An aspartate in a loop of the target, the PX domain of zebrafish sorting nexin-30, lay between two arginines of the starting antibody Fv and formed a salt bridge with each. All structures and binding effects described here were model predictions, so experiments might show something different.

Target sequence: RDLFVTVDDPKKHVSTMETYITYRVCTKTTRTEFDLPEYSVRRRYQDFDWLRIKLEDSQPTHLIPPLPEKFVMKGVVDRFSEEFVETRRKALDKFLKRVADHPVLSFNEHFNAFLSAKDLNK

Starting Fv: VH: EVQLVESGAEVKKPGSSVKVSCKASGGTFDDYRISWVRQAPGQGLEWMGRILPSQDATRYAQKFQGRVTITADESTSTAYMELSSLRSEDTAVYYCARSDAGLFGGRLDYWGQGTTVTVSS VL: QSALTQPASVSGSLGQSVTISCTGTSSDVGVYLGVSWYQQHPGKAPNLMIYDTNRASGVSNRFSGSKSGNTASLTISGLQAEDEADYYCSSLNSKTGYVFGGGTKLTVL

Co-folded model of the target and the binder:
Amino acid sequence: RDLFVTVDDPKKHVSTMETYITYRVCTKTTRTEFDLPEYSVRRRYQDFDWLRIKLEDSQPTHLIPPLPEKFVMKGVVDRFSEEFVETRRKALDKFLKRVADHPVLSFNEHFNAFLSAKDLNK
Amino acid sequence: EVQLVESGAEVKKPGSSVKVSCKASGGTFDDYRISWVRQAPGQGLEWMGRILPSQDATRYAQKFQGRVTITADESTSTAYMELSSLRSEDTAVYYCARSDAGLFGGRLDYWGQGTTVTVSS
Amino acid sequence: QSALTQPASVSGSLGQSVTISCTGTSSDVGVYLGVSWYQQHPGKAPNLMIYDTNRASGVSNRFSGSKSGNTASLTISGLQAEDEADYYCSSLNSKTGYVFGGGTKLTVL
Repeated sequence: RDLFVTVDDPKKHVSTMETYITYRVCTKTTRTEFDLPEYSVRRRYQDFDWLRIKLEDSQPTHLIPPLPEKFVMKGVVDRFSEEFVETRRKALDKFLKRVADHPVLSFNEHFNAFLSAKDLNK
Repeated sequence: EVQLVESGAEVKKPGSSVKVSCKASGGTFDDYRISWVRQAPGQGLEWMGRILPSQDATRYAQKFQGRVTITADESTSTAYMELSSLRSEDTAVYYCARSDAGLFGGRLDYWGQGTTVTVSS
Repeated sequence: QSALTQPASVSGSLGQSVTISCTGTSSDVGVYLGVSWYQQHPGKAPNLMIYDTNRASGVSNRFSGSKSGNTASLTISGLQAEDEADYYCSSLNSKTGYVFGGGTKLTVL
């Protein structure tokens, strides 16, 4: 196994414009298409959704692992509660591990950028 | 407008080291990977390794691991390749080449003119 | 496995088309950045012609790249004398790093 990923350390960000959660995405790899053996970047839910969409667009003949729901039932769940955030973190971790273990998707250029780039401007 | 200019030809004895420089102009040095590729007389191209200067991140081909050191000086926009414990088989033209930092560095779109290194007794 | 396999030589007449093959493993061809093609005239540095299926800037539309399975192909149509050169394919192998094929000498008859 030459590519390992984890999603941990959720952090809440509050501003006058929005409140959101970021997660730490850590990568360890021996694959040569990466410049470093380890990466640590922060990503929010919409970054994972960006990756899912890019994988679907570039690999339309492959089944893309599902993400947890972007929005849950209105008003019933506090999406900033520790329970919700931990549940989502686990699902995002599972999603990313399934991509990392995939014989084709794990080599996708957008997946590489998701793991390694400081800024996802695409 | 990107240019890569390499240092001049070298004649070396077996067991010594050589250090070739590659000065980049016409772009942001930190945004690009610099690879080193050599070509022995009458032979094909052989990738030796690369550096991403902004992160001081290096990778070396296994054949050269332990003998090659690639460095960069961002203040002068210059990359360096040093090959130690030289043998006659290391006689070759040594190229530096740039790859796009925004991709995996899988294409070498600009090349230096090449530096001839001759290793002889 | 490390090297991409190319024929040692290929020839064609002026005005005809030739195809140069480059065969490797699935991790070498058709996975990510695809295969790149370089042209090298004697005494000169290599020049990037094709990356995956795209022509590099300033490259004639007589040059095209394609891939199928573990084989990439460079096709040169309307052969001209100046096309006589060595051609190298390359790819990024996730285990061994950047790799080149052994090169193909194109002779224009």

Residues were numbered sequentially along each chain, without an antibody numbering scheme. The aspartate was target Asp35, part of a loop running from Thr30 to Leu36, and the Fv also touched a helical patch around target Phe107 and Glu109. Each candidate was made from the best design so far, called the parent, and compared with it.

## Candidate 1: heavy-chain Leu52

Heavy-chain Leu52 to Tyr replaced a CDR-H2 side chain that rested against target Asp35. Predicted binding was essentially unchanged, and the parent was kept.

The tyrosine lay against the same aspartate. Elsewhere, heavy-chain Leu103 reached target Ala113, and heavy-chain Phe104 met target Phe34 and Asp35. The position apparently had room for a ring, but the extra contacts brought no evident benefit.

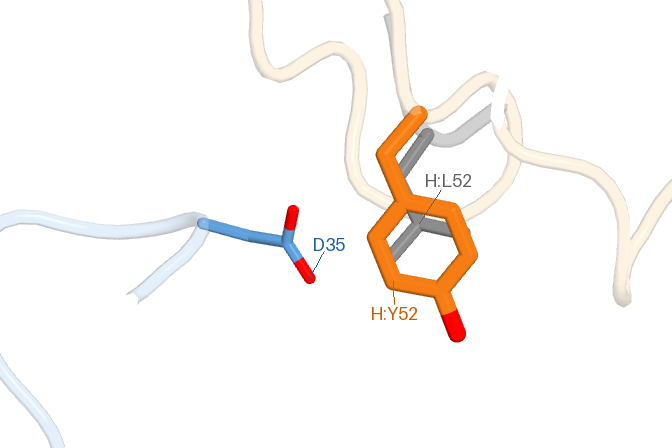
Heavy-chain Leu52 to Tyr beside target Asp35, with the old side chain in gray, the new one in orange and the target in blue. The close-ups each come from a single predicted structure, whose polar contacts are dashed; only those that persist from model to model count as bonds in the text.

## Candidate 2: heavy-chain Arg50

Heavy-chain Arg50 to Met changed a CDR-H2 residue that formed a salt bridge with target Asp35 and hydrogen bonds to the backbone of target Thr32 and Phe34. The edit was predicted to impair binding severely and was dropped.

The Fv could no longer be placed reliably on the target. Methionine is long and flexible like arginine, but its side chain has neither a positive charge nor hydrogen-bond donors, which this loop probably required.

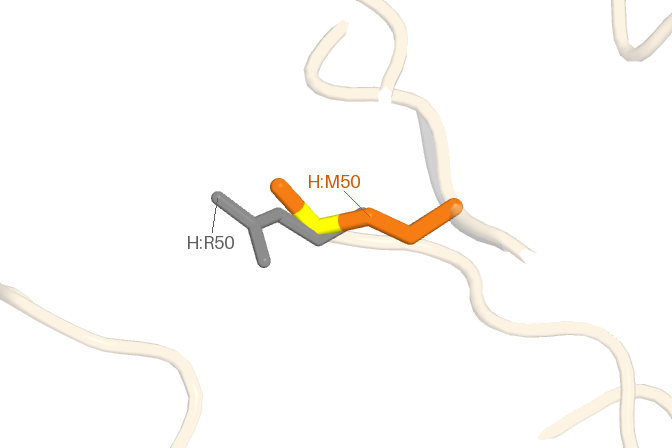
Heavy-chain Arg50 to Met, with the parent overlaid on the new pose and no target residue near enough to draw.

## Candidate 3: light-chain Thr96

Light-chain Thr96 to Ser removed a methyl group from a CDR-L3 residue that only grazed target Thr32. This candidate was expected to bind about as well as the parent, which stayed.

Serine was just as peripheral, suggesting that the methyl mattered little. New contacts elsewhere, between heavy-chain Leu103 and Phe104 and target Ala113 and Asn108, and between light-chain Tyr32 and target Gln59, made no apparent difference.

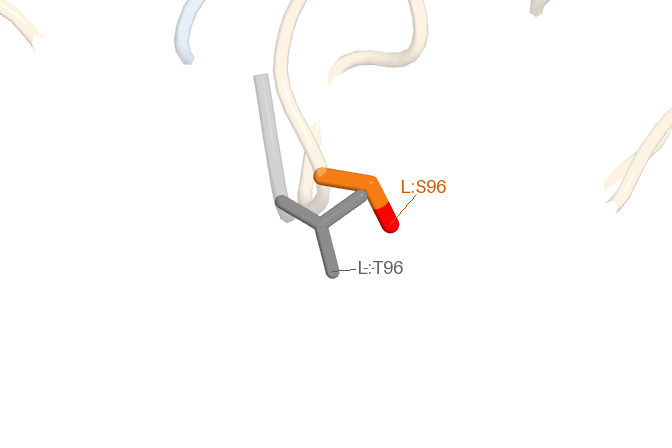
Light-chain Thr96 to Ser, with no target residue close enough to be shown.

## Candidate 4: edits in three loops

Heavy-chain Leu52 to Asn, Gln55 to Glu and Leu103 to Tyr came together with light-chain Gly34 to Ser. The first of these residues had leaned on target Asp35, the next two had brushed target Leu36 and Glu109 respectively, and the glycine had no lasting contact. The combination was predicted, with some doubt, to impair binding, and was set aside.

Heavy-chain Asn52 hydrogen-bonded to target Asp35, heavy-chain Glu55 formed a salt bridge with target Lys118, and heavy-chain Tyr103 covered target Glu109, His110 and Ala113. Light-chain Ser34 added a hydrogen bond to target Glu109, while heavy-chain Arg59 switched a backbone bond from target Arg31 to Thr32. Polar groups must shed water to pair up, which may have offset these gains, but no single edit could be blamed.

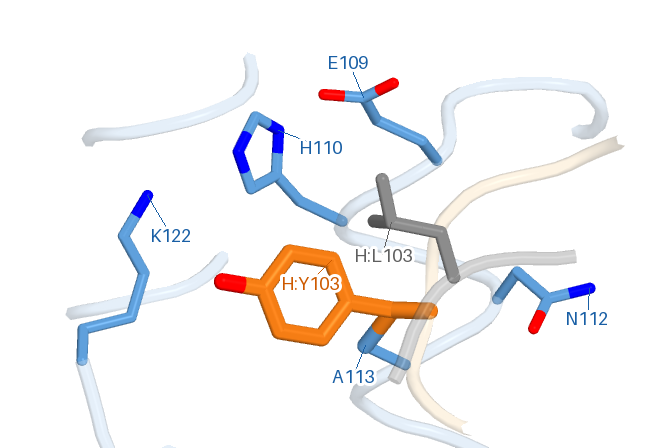
Heavy-chain Leu103 to Tyr near target Glu109, His110 and Ala113, with the parent overlaid on the new pose.

## Candidate 5: light-chain Ser94

Light-chain Ser94 to Leu enlarged a CDR-L3 residue that touched target Arg31 and Phe107 and hydrogen-bonded through its backbone to target Thr32. The result was expected to be a weaker binder, so serine remained.

Leucine kept the backbone bonds and the contact with target Phe107. Target Arg31, however, lost both its contact here and its backbone bond to heavy-chain Arg59. The added bulk may have disturbed the fit at that end of the loop.

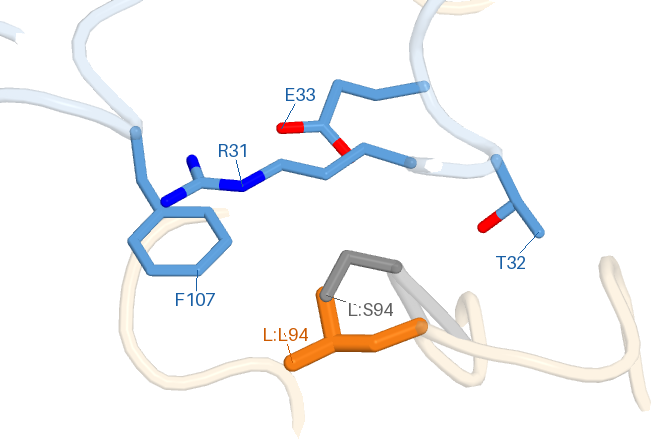
Light-chain Ser94 to Leu among target Arg31, Thr32, Glu33 and Phe107.

## Candidate 6: edits in four loops

Heavy-chain Arg50 to Asp and Phe104 to Thr were combined with light-chain Tyr32 to Leu and Asn93 to Ser. The arginine had held target Asp35 and the nearby backbone, the two rings had met target Glu109 and Phe107 respectively, and the asparagine's backbone had bonded to target Thr32. Together the edits were predicted to impair binding greatly, and none was kept.

No dependable model of the complex emerged. Placing a negative charge beside target Asp35 was a plausible cause, though the other edits could have contributed.

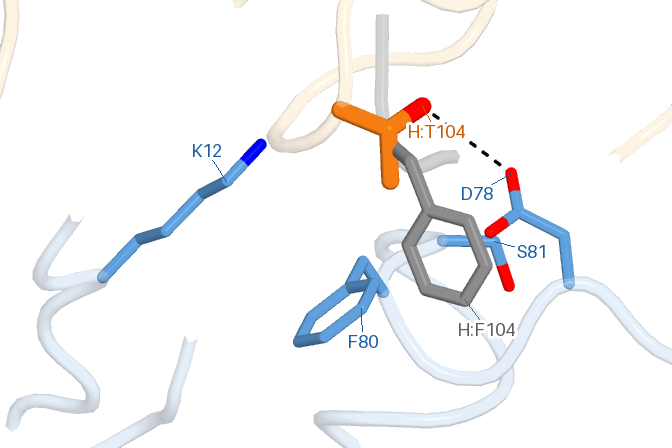
Heavy-chain Phe104 to Thr with target Lys12, Asp78, Phe80 and Ser81, the parent being overlaid on the new pose.

## Candidate 7: light-chain Tyr32

Light-chain Tyr32 to Phe took the hydroxyl off a CDR-L1 ring that sat against target Phe107. No real change in binding was predicted, and the parent stood.

Phenylalanine retained that contact and also touched target Gln59, Val104 and Asn108. The ring seemed to do the packing, with the hydroxyl dispensable.

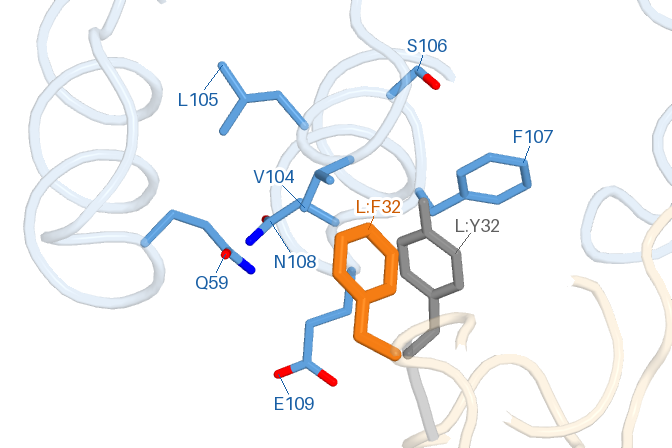
Light-chain Tyr32 to Phe near target Gln59, Val104, Phe107 and Asn108.

## Candidate 8: light-chain Asn93

Light-chain Asn93 to Ala shortened a CDR-L3 residue whose backbone hydrogen-bonded to target Thr32. Expected to be a far weaker binder, this candidate was discarded.

Its position on the target became uncertain. The contacts alone did not explain this, since alanine offers the same backbone groups. Asparagine side chains often brace loops through internal hydrogen bonds, so this one may have held CDR-L3 in shape.

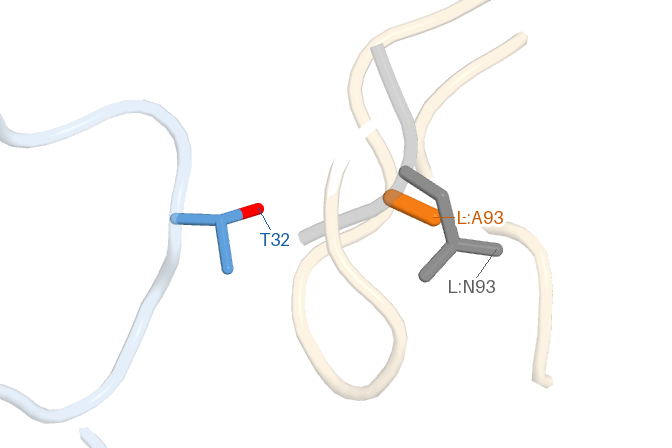
Light-chain Asn93 to Ala beside target Thr32.

## Candidate 9: CDR-H2 and CDR-L1

Heavy-chain Arg50 to Gln and Leu52 to His altered two neighbours of target Asp35, while light-chain Tyr32 to Trp enlarged the ring on target Phe107. The set was predicted to impair binding sharply and went no further.

The model found no convincing arrangement for the complex. Glutamine can donate hydrogen bonds but cannot form a salt bridge. Although the edits were not separated, every candidate lacking heavy-chain Arg50 had fared similarly, pointing to its loss as the likely cause.

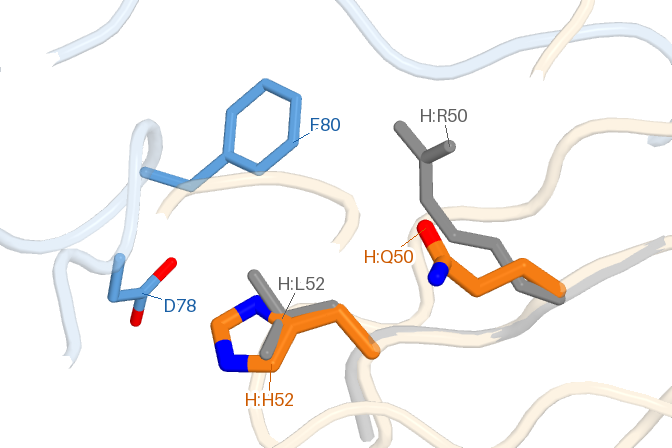
Heavy-chain Arg50 to Gln and Leu52 to His near target Asp78 and Phe80, with the parent overlaid on the new pose.

## Candidate 10: heavy-chain Leu103

Heavy-chain Leu103 to Tyr, previously part of candidate 4, was made alone at a CDR-H3 position that skimmed target Glu109. It was predicted to improve binding, and this candidate became the parent.

The contacts offered no clear explanation: the tyrosine had no persistent partner on the target, and light-chain Ser94 lost touch with target Arg31. An effect on the shape of CDR-H3 was possible. The comparison with candidate 4 showed how a group of edits could conceal a useful member.

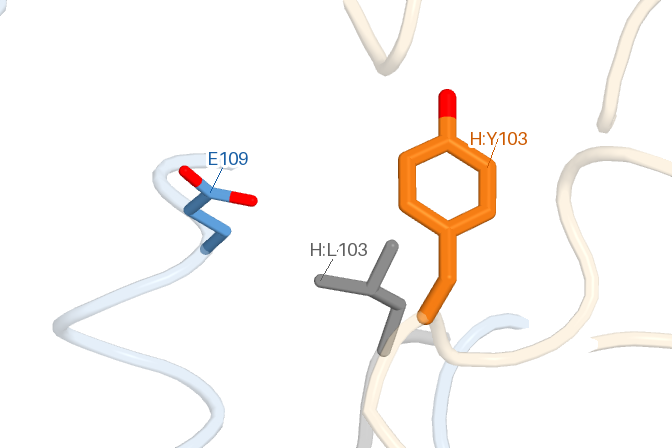
Heavy-chain Leu103 to Tyr beside target Glu109.

## Candidate 11: CDR-H2 and two light-chain loops

Heavy-chain Gln55 to Leu accompanied light-chain Val31 to Ala and Ser94 to Thr. In the new parent, the glutamine lay against target Leu36, the valine and serine both touched target Phe107, and the serine's backbone bonded to target Thr32. Binding was expected to stay about level, and the edits were not adopted.

Leucine kept the contact with target Leu36, alanine fell short of the target, and threonine added target Glu33 to the serine's partners. Heavy-chain Phe104 also drew away from target Glu109. Small gains and losses may have cancelled.

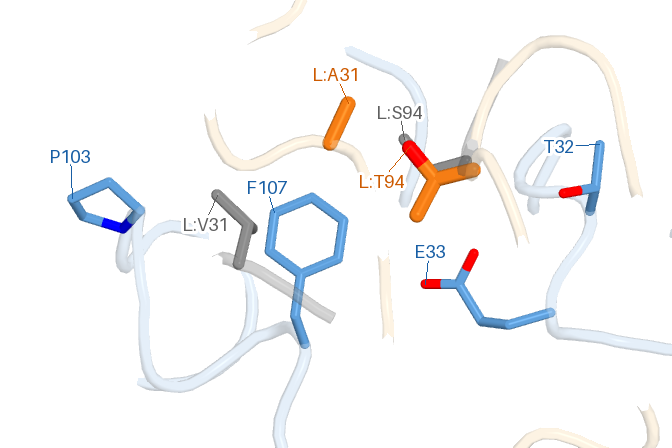
Light-chain Ser94 to Thr and Val31 to Ala with target Thr32, Glu33, Pro103 and Phe107.

## Candidate 12: three smaller residues

Heavy-chain Thr58 to Ala and Phe104 to Gly were joined by light-chain Val31 to Ala. The threonine had made no stable contact, the phenylalanine had rested on target Glu33, Glu109 and Asn112, and the valine had met target Phe107. This candidate was expected to be a slightly stronger binder, and all three edits passed into the parent.

Neither alanine engaged the target steadily, and the glycine only brushed target Glu33. Removing a hydrophobic ring from acidic surroundings, or letting CDR-H3 bend differently, might have helped, but the small gain could not be assigned to one edit.

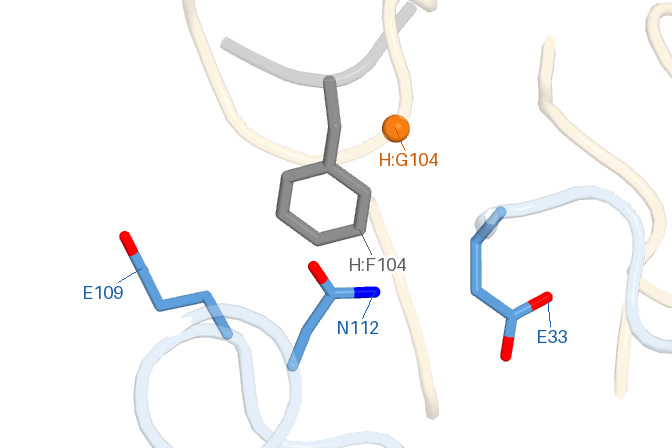
Heavy-chain Phe104 to Gly near target Glu33, Glu109 and Asn112.

## Candidate 13: light-chain Ser94 revisited

Light-chain Ser94 to Thr was now made alone, in a parent where the serine's backbone bonded to target Thr32. The edit was predicted to impair binding, leaving the parent in place.

Threonine preserved those bonds, hydrogen-bonded to target Glu33 and touched target Phe107. However, heavy-chain Tyr103 lost its contacts with those same two residues, and heavy-chain Ala57 parted from target Leu36. In this setting, the local gain seemed to come at the heavy chain's expense.

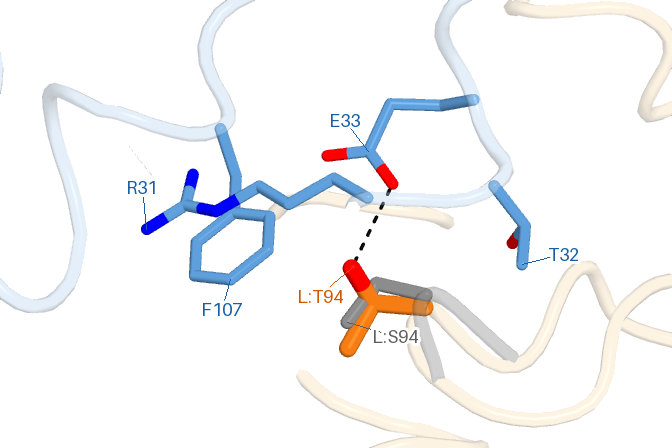
Light-chain Ser94 to Thr among target Arg31, Thr32, Glu33 and Phe107.

## Candidate 14: a set including heavy-chain Gly105

Heavy-chain Leu52 to Asn, Gln55 to Leu and Gly105 to Leu were combined with light-chain Ser94 to Thr. The first two residues had contacted target Asp35 and Leu36 respectively, the glycine had no regular partner, and the serine had bonded to target Thr32. A weaker binder was expected from this set, so it was not carried forward.

Heavy-chain Asn52 hydrogen-bonded to target Asp35, heavy-chain Leu55 stayed on target Leu36, and heavy-chain Leu105 met target Glu33. Light-chain Thr94 touched target Arg31 and Phe107. Although heavy-chain Asp31 gained a salt bridge to target Lys122, heavy-chain Ala57 left target Asp35 and Leu36, and heavy-chain Arg59 lost its bond to target Arg31. A bulky nonpolar group beside target Glu33 may have unsettled the grip on the loop.

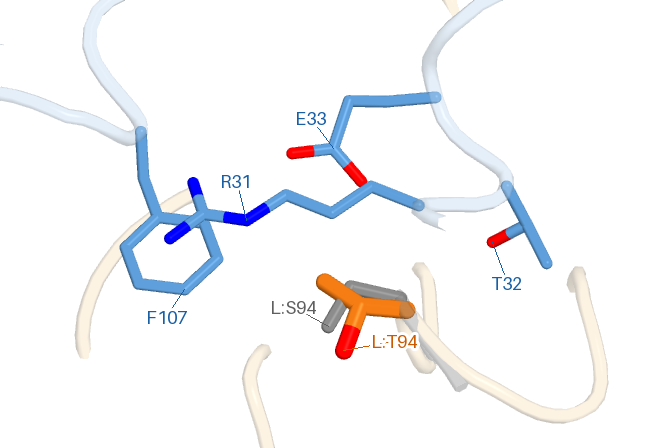
Light-chain Ser94 to Thr beside target Arg31, Thr32, Glu33 and Phe107.

## Candidate 15: a set including heavy-chain Gly102

Heavy-chain Leu52 to Asn and Gln55 to Leu and light-chain Ser94 to Thr returned, this time with heavy-chain Gly102 to Leu. The first three residues had contacted target Asp35, Leu36 and Thr32 respectively, while the glycine had no consistent contact. The combination was predicted to improve binding greatly and became the parent.

Heavy-chain Leu102 settled against target Ala113 and Ala117, and heavy-chain Tyr103 exchanged target Glu33 for His110 and Ala113. Heavy-chain Asn52 hydrogen-bonded to target Asp35, and heavy-chain Leu55 covered target Asp35 and Leu36. Light-chain Thr94 touched target Phe107 and bonded to target Glu33, whose backbone also gained a bond from heavy-chain Arg33.

Only the placement of the CDR-H3 leucine distinguished this candidate from the previous one. Two small, nonpolar alanines probably suited leucine much better than a glutamate did. How much the three shared edits added remained unresolved.

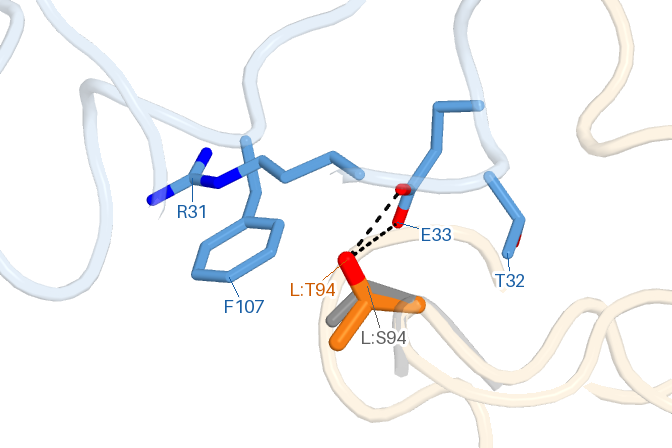
Light-chain Ser94 to Thr with target Arg31, Thr32, Glu33 and Phe107.

## What the predictions favored

Candidate 15 was the best overall and was expected to be a far stronger binder than the starting Fv, with a confidently modelled interface. It carried heavy-chain Leu52 to Asn, Gln55 to Leu, Thr58 to Ala, Gly102 to Leu, Leu103 to Tyr and Phe104 to Gly, plus light-chain Val31 to Ala and Ser94 to Thr.

Final Fv: VH: EVQLVESGAEVKKPGSSVKVSCKASGGTFDDYRISWVRQAPGQGLEWMGRINPSLDAARYAQKFQGRVTITADESTSTAYMELSSLRSEDTAVYYCARSDALYGGGRLDYWGQGTTVTVSS VL: QSALTQPASVSGSLGQSVTISCTGTSSDVGAYLGVSWYQQHPGKAPNLMIYDTNRASGVSNRFSGSKSGNTASLTISGLQAEDEADYYCSSLNTKTGYVFGGGTKLTVL

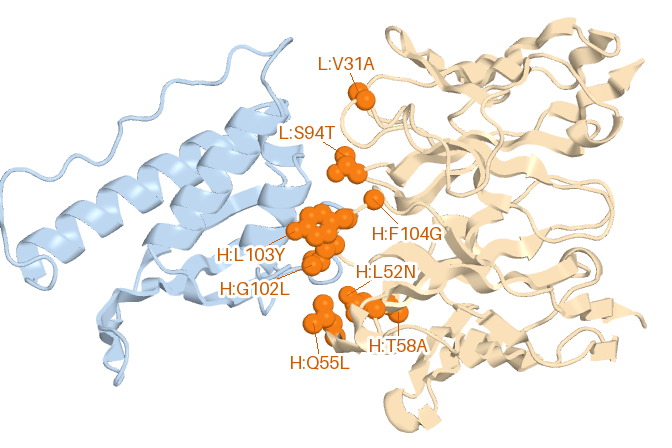
The whole final complex, with the target in pale blue, the Fv in pale orange and side chains that differ from the start as orange spheres.

At the target loop from Thr32 to Asp35, the predictions favored positive charge and hydrogen bonds. Heavy-chain Arg33 and Arg50 paired with the aspartate and, along with heavy-chain Arg59, held the loop's backbone. Heavy-chain position 52 accepted leucine, tyrosine or, in the final combination, asparagine, with heavy-chain Leu55 and Ala57 packing nearby. Light-chain positions 93 and 94 bound target Thr32 through their backbones, with asparagine preferred at the first and a small hydroxyl-bearing residue at the second.

Around the target's helical patch, the predictions favored nonpolar and aromatic packing. The best design had heavy-chain Leu102 on target Ala113 and Ala117, heavy-chain Tyr103 across target Glu109, His110 and Ala113, and the backbone of heavy-chain Gly104 bonded to target Glu109. Either tyrosine or phenylalanine served at light-chain position 32, against target Phe107.

The predictions argued most strongly against replacing heavy-chain Arg50 or light-chain Asn93. They also disfavored leucine at light-chain position 94 and, less certainly, at heavy-chain position 105. Light-chain Thr94 was unfavorable as a lone edit and earned its place only as part of the combination that put leucine on the target's two alanines.